# Designing a nanobody against NATD1

The target is protein NATD1 from Rhabditomorpha, possibly just one domain of it.

Target sequence: FPHLGNGSAAKLCYDELPGRILDFVHTETPPDQQGKGVARMLVKEGFKYAAENKFKIRPTCPYVAKYATEMATEDERKLLTTYRDLA

Starting nanobody, numbered sequentially along the chain: QVQLVESGGGLVQAGGSLRLSCAASGSSLIIGGMGWYRQAPGKERELVAAIIWGVSRKYADSVKGRFTISRDNAKNTVYLQMNSLKPEDTAVYYCNFLAIDFDGDSVGYYDYWGKGTPVTVSS

Co-folded model of the target and the binder:
Amino acid sequence: FPHLGNGSAAKLCYDELPGRILDFVHTETPPDQQGKGVARMLVKEGFKYAAENKFKIRPTCPYVAKYATEMATEDERKLLTTYRDLA
Amino acid sequence: QVQLVESGGGLVQAGGSLRLSCAASGSSLIIGGMGWYRQAPGKERELVAAIIWGVSRKYADSVKGRFTISRDNAKNTVYLQMNSLKPEDTAVYYCNFLAIDFDGDSVGYYDYWGKGTPVTVSS
Repeated sequence: FPHLGNGSAAKLCYDELPGRILDFVHTETPPDQQGKGVARMLVKEGFKYAAENKFKIRPTCPYVAKYATEMATEDERKLLTTYRDLA
Repeated sequence: QVQLVESGGGLVQAGGSLRLSCAASGSSLIIGGMGWYRQAPGKERELVAAIIWGVSRKYADSVKGRFTISRDNAKNTVYLQMNSLKPEDTAVYYCNFLAIDFDGDSVGYYDYWGKGTPVTVSS
């Protein structure tokens, strides 16, 4: 349950935290799928899932943080929190 | 290596205004959060305001409507406009950047703090 991905190989792992936050903690891309944009597609689907279900995203996974900086749209960035609580 | 440089603090009378600024020096940083904390003598450091991933803003209830956080889109610089200042706003104000640093296969999460800039609001 705590992941999104295709059936056999690539996955985006998450934990659900209090306050409707999905903590995207880990991405896995098999060696034969690396460099083919699979990780980017998984993270984009993760953002879509969070938006549709009214979650916020904590980008604990380094790749998700990179996505947030380099690839995310402004609307996707509105779903983000930080890697630690601010208050 | 990141250095945070704060400016704009000082002495001001109640009802007055100050504008704090904080610039990060250092290239190639991913900044997930920029913000301001404050600490009065004998009290715990508290969040004042933050910008999360350049788009979402958060404020402490005690400063809502009086303080405005903003950033320079072209630089890693964050500002705090403080209006209608009260004596209870007296504190040392600290800039905070929450950064992610990638270097090849290495990934680090870093919590950078400025040295603090004192703000005194007199009656």

All structures and outcomes here are computed, not measured, with each effect judged by comparing predicted interfaces.

## The CDR2 and CDR3 loops

Trial 1. Y110, in the nanobody's CDR3, hydrogen-bonds through its backbone to target Y83. What does Y110→P do?

Prediction: The modelled interaction gets much weaker than in the incumbent, the best design so far, which here is the starting nanobody. No reliable binding arrangement emerges. Proline lacks an amide hydrogen and restricts the backbone, and either could disrupt that bond.

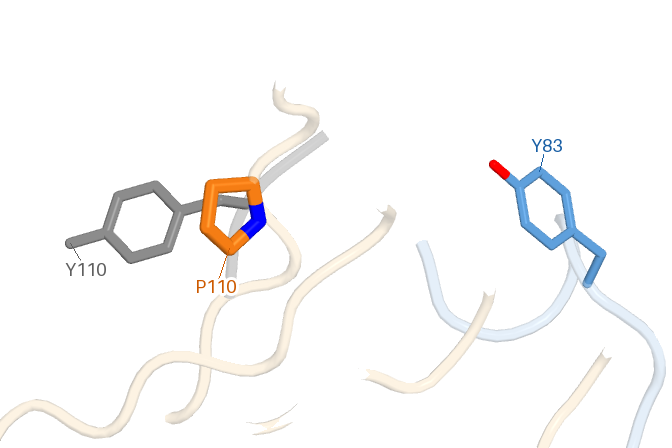
Y110→P beside target Y83, with the old side chain in gray, the new one in orange and the target in blue. Throughout, dashed lines are the polar contacts of just the one model drawn; only those that persist from model to model count as bonds in the text.

Trial 2. Neighboring Y109 hydrogen-bonds to the backbone of target T60 and lies against T60 and Y83. How does Y109→D fare?

Prediction: The calculation strongly disfavors it, leaving the nanobody's placement uncertain. Aspartate probably cannot match tyrosine's reach or its broad packing surface.

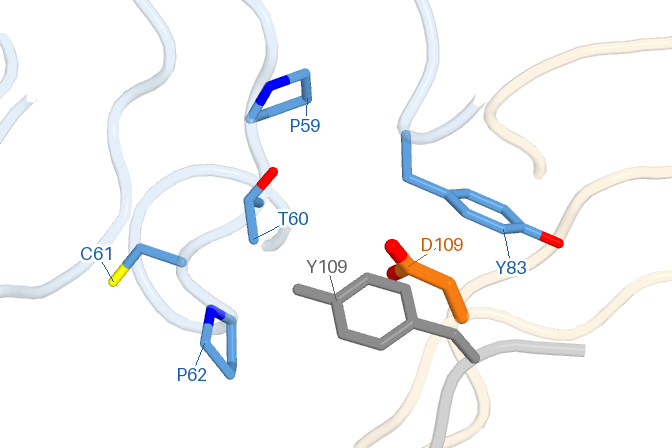
Y109→D, overlaid on the incumbent's pose, near target T60 and Y83.

Trial 3. W53, in CDR2, nestles among target P59, A65, A68, T69 and L80 and hydrogen-bonds to the T81 backbone. What follows from W53→I?

Prediction: The modelled interaction weakens sharply, with no dependable pose. Isoleucine remains hydrophobic, but it likely underfills the site, and its side chain cannot hydrogen-bond.

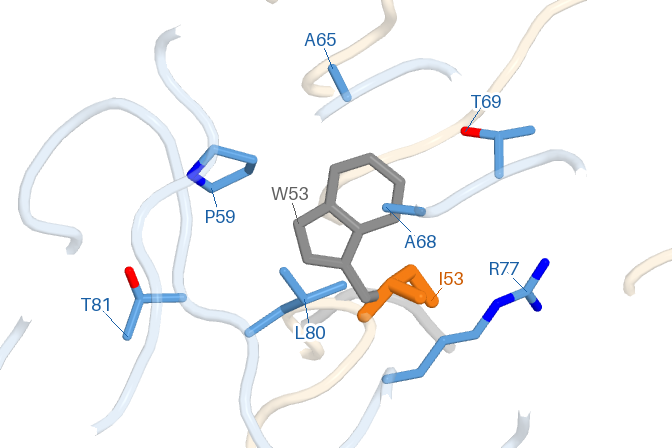
W53→I, overlaid on the incumbent's pose, among target P59, A68, L80 and T81.

Trial 4. S56, also in CDR2, only grazes target K78. What is the effect of S56→G?

Prediction: It is heavily disfavored, and the model cannot settle on a complex. So faint a contact does not explain this, though glycine may loosen the loop.

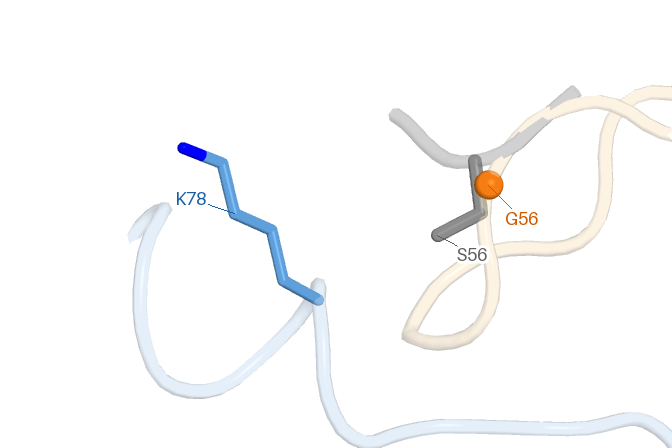
S56→G, overlaid on the incumbent's pose, near target K78.

Trial 5. CDR2 residue I52 rests against target T81 and L86. How does its isomer compare, in I52→L?

Prediction: The modelled interaction is far weaker and the docking unreliable. Size is unchanged, so isoleucine's branching close to the backbone probably matters.

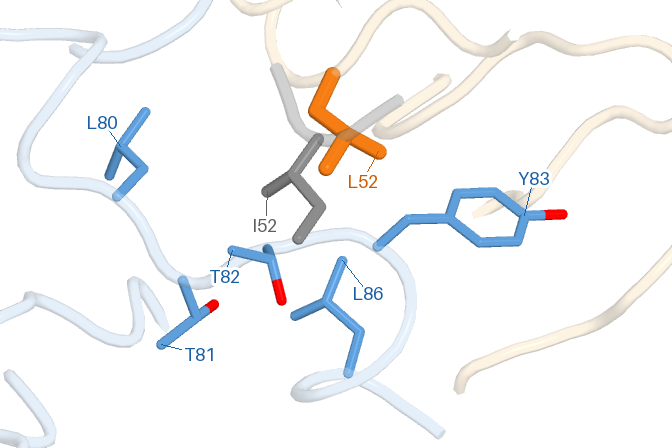
I52→L beside target T81 and L86.

Trial 6. L98, in CDR3, lies along target T82, Y83 and R84. What happens with L98→Y?

Prediction: The calculation disfavors the change by a wide margin and finds no convincing pose. The longer, rigid ring may crowd this stretch of the target.

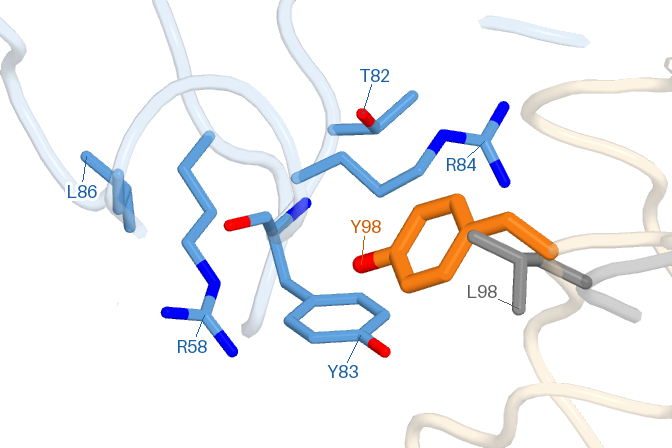
L98→Y alongside target T82, Y83 and R84.

Trial 7. F102, in CDR3, sits against target P62. What does F102→L bring?

Prediction: A much weaker modelled interaction, with no trustworthy complex. Aromatic rings often stack well on proline, and leucine may offer too little surface here.

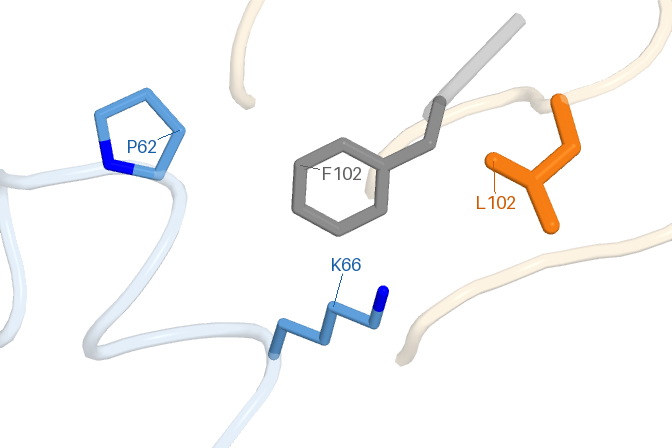
F102→L, overlaid on the incumbent's pose, near target P62 and K66.

## CDR1 and the nearby hydrophobic contacts

Trial 8. G32, in CDR1, just brushes target T82. How does G32→S fare?

Prediction: The change is favored by the calculation, and this design becomes the incumbent. Serine still only brushes T82, and nanobody Y109 stops packing against target T60, so the contacts do not explain the gain. Replacing glycine may steady the loop.

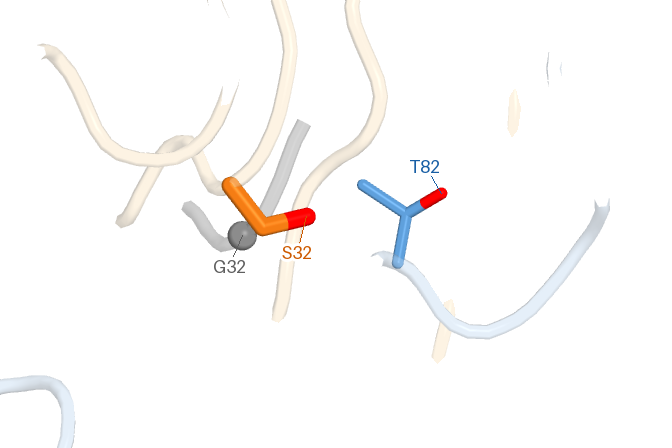
G32→S beside target T82.

Trial 9. In the incumbent, which now carries S32, W53 contacts target P59, A68 and L80 and bonds to the T81 backbone. What about W53→F?

Prediction: The modelled interaction gets much weaker, and the pose becomes doubtful. Like isoleucine, phenylalanine lacks tryptophan's size and ring NH, suggesting that one or both are needed.

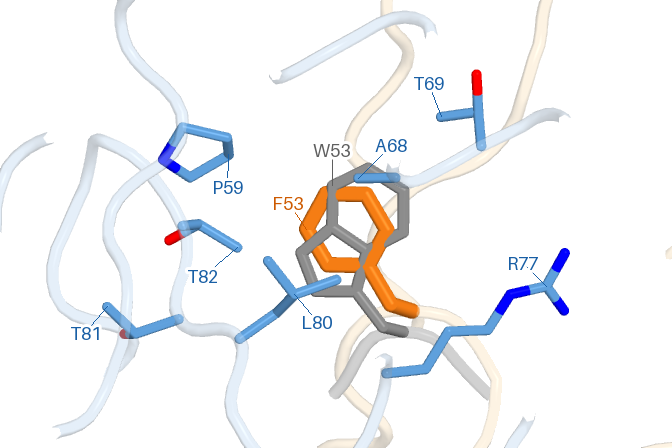
W53→F among target P59, A68, L80 and T81.

Trial 10. V107, in CDR3, leans on target P62. What comes of V107→M?

Prediction: It is strongly disfavored, with no well-defined complex. A long, flexible chain may fit this spot less well than compact valine.

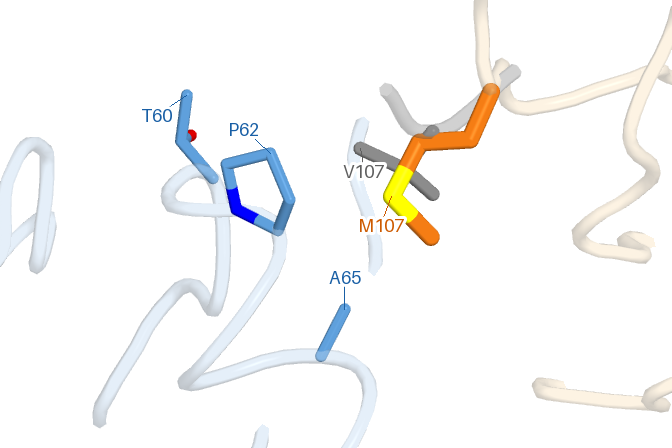
V107→M, overlaid on the incumbent's pose, near target P62.

## Target R84 and the helix at A65

Trial 11. D111, in CDR3, forms a salt bridge with target R84. What does D111→E do?

Prediction: The modelled interaction gets weaker. The salt bridge survives, so the contacts offer no clear cause, though the extra methylene may worsen its geometry.

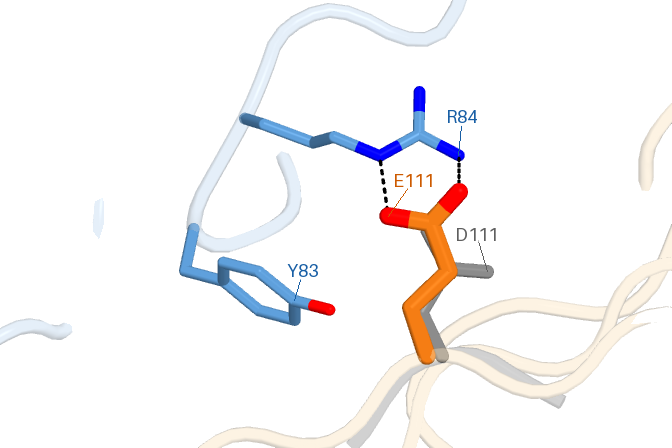
D111→E beside target Y83 and R84.

Trial 12. N96, in CDR3, hydrogen-bonds to the same arginine. How does N96→D compare?

Prediction: The calculation disfavors it, even though D96 forms a salt bridge with R84 and nanobody W53 gains contact with target T69. With D111 already pairing with R84, a second charge may not repay the cost of shedding its water.

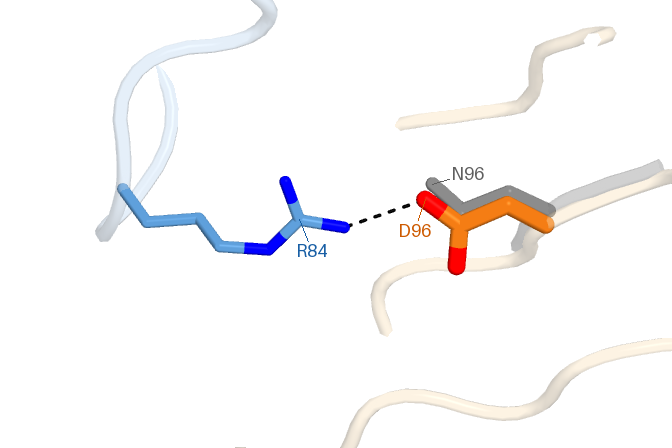
N96→D beside target R84.

Trial 13. In the incumbent, nanobody F102 lies against A65 and K66 on a target helix. What follows from F102→M?

Prediction: The modelled interaction weakens. Methionine keeps the K66 contact but loses A65, probably covering the helix less fully than the ring does.

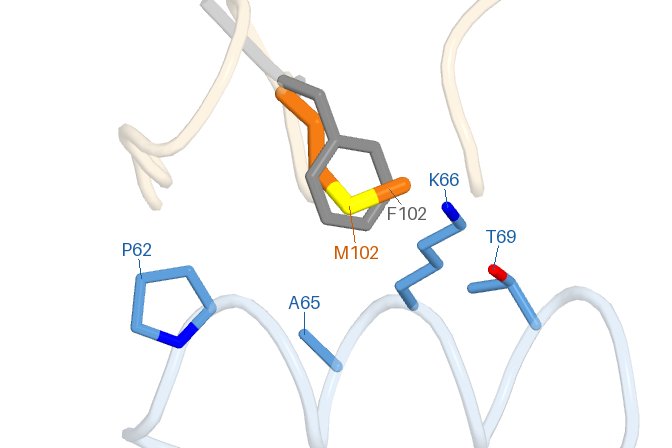
F102→M near target A65 and K66.

Trial 14. With F102 still against target A65 and K66, what is the effect of F102→H?

Prediction: This change is heavily disfavored and yields no reliable pose. Histidine is aromatic but smaller and more polar. Together, the three replacements suggest that the site prefers a large nonpolar ring.

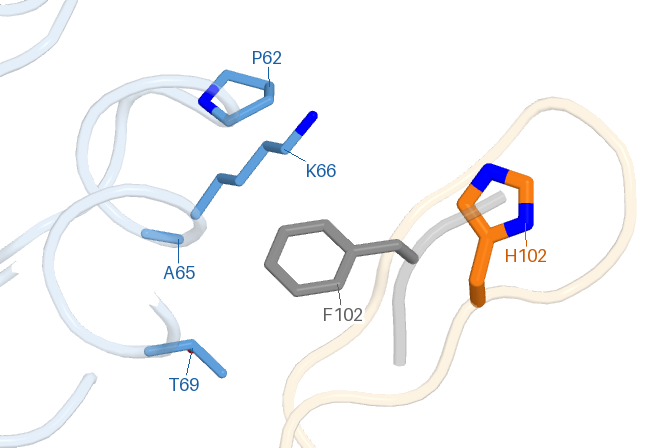
F102→H, overlaid on the incumbent's pose, near target A65 and K66.

Trial 15. Nanobody N96 still hydrogen-bonds to target R84. What happens with N96→Q?

Prediction: The modelled interaction becomes far weaker. Q96 loses that bond and merely skims target L86. Framework residue Y37 also loses its bond to R84, although W53 gains contact with target T69. The longer amide seems to upset the network around the arginine.

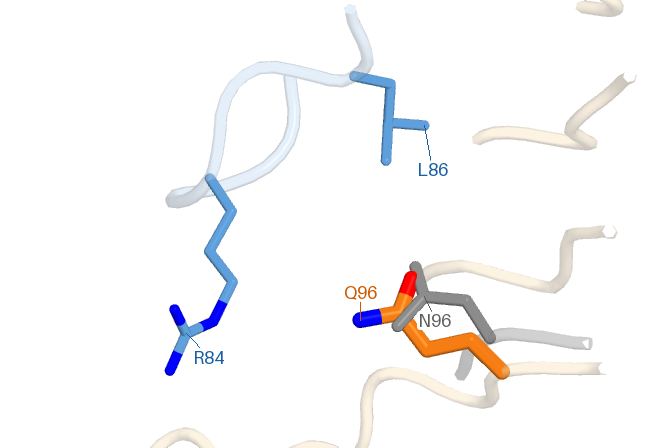
N96→Q near target R84 and L86.

## CDR1 and CDR3

Trial 16. The incumbent's S32 makes only glancing contact with target T82. How does S32→N fare?

Prediction: The calculation strongly disfavors it and cannot place the nanobody with confidence. The contacts give no explanation, though asparagine's amide may sit awkwardly at this distance from the backbone.

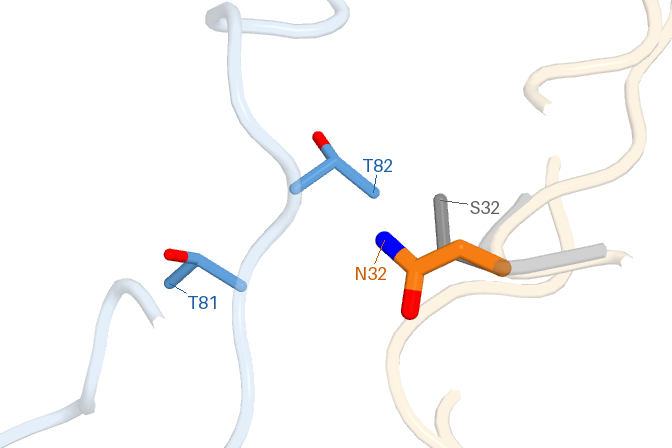
S32→N, overlaid on the incumbent's pose, near target T81 and T82.

Trial 17. Nanobody Y109 now hydrogen-bonds to the backbone of target P59 and T60 and rests on Y83. What does Y109→L bring?

Prediction: A far weaker modelled interaction. Leucine still touches Y83 but loses both hydrogen bonds. New contacts, from nanobody W53 to target T69 and from nanobody I100 to target Y83, do not compensate. As with aspartate, the likely problem is losing a hydroxyl held out on a long ring.

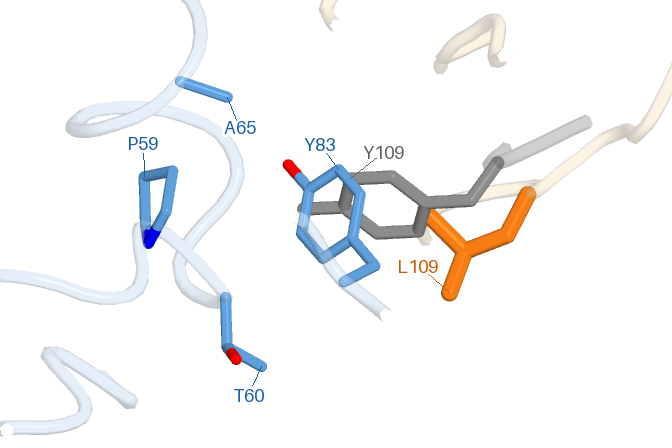
Y109→L near target P59, T60 and Y83.

Trial 18. S106, in CDR3, has no consistent contact with the target. What comes of S106→W?

Prediction: It is disfavored by a large margin, with no credible pose. There is no lost contact to blame, but the bulky ring may clash or reshape the loop.

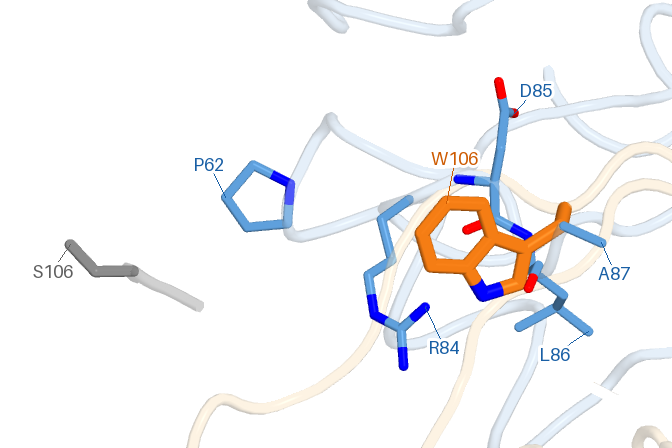
S106→W, overlaid on the incumbent's pose, with target P62 and R84 through A87.

Trial 19. Nanobody S32 still only grazes target T82. What does S32→Q do?

Prediction: The modelled interaction gets stronger, and this design becomes the incumbent. Q32 packs against T82 and hydrogen-bonds to the backbone of target Y83, while nanobody Y110 and D111 gain backbone hydrogen bonds to Y83. Glutamine's extra methylene probably carries its amide to a partner that asparagine cannot reach.

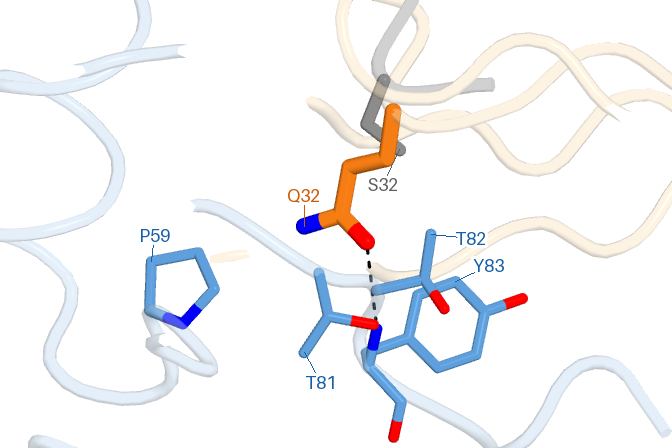
S32→Q beside target T82 and Y83.

## What this target wants from a binder

The best design overall differs from the start only by G32→Q, reached by way of serine. The calculation favors it greatly over the starting nanobody and models its interface with confidence.

Final sequence: QVQLVESGGGLVQAGGSLRLSCAASGSSLIIQGMGWYRQAPGKERELVAAIIWGVSRKYADSVKGRFTISRDNAKNTVYLQMNSLKPEDTAVYYCNFLAIDFDGDSVGYYDYWGKGTPVTVSS

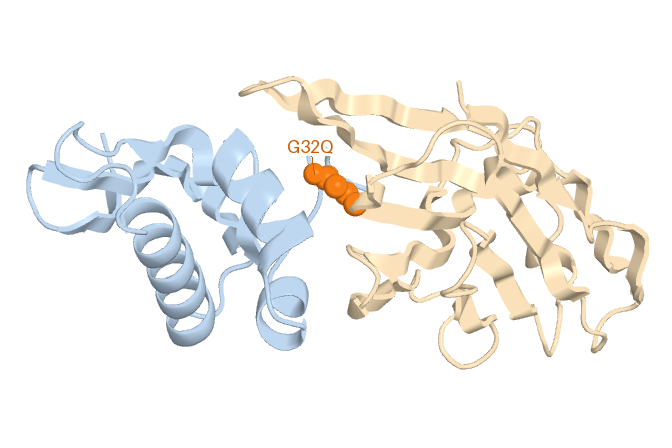
The final complex, with the target in pale blue, the nanobody in pale orange and the changed side chain, Q32, as orange spheres.

The predictions favor a binder that combines close packing with precise polar contacts along the target loop from T81 to L86. Glutamine at nanobody position 32 reaches the Y83 backbone, while I52 and L98 supply aliphatic shapes that fit the loop. Target R84 is best met by a neutral asparagine at 96 and an aspartate at 111. Framework Y37 also bonds to R84 and framework L47 covers target L86 and A87, though neither was varied.

Around the target's helices, the predictions favor tryptophan at nanobody position 53, which packs against A68, T69 and L80 while bonding to the T81 backbone. They also favor phenylalanine at 102 against A65 and K66, compact valine at 107 against P62, and tyrosine at 109 linking the T60 backbone with Y83.

They argue against replacing these aromatics with smaller residues, lengthening the side chains that meet R84, or adding a negative charge at 96. Asparagine at 32, glycine at 56, tryptophan at 106 and proline at 110 are also disfavored. Even conservative swaps weaken the modelled interaction, and the gains come at a position that initially makes almost no contact.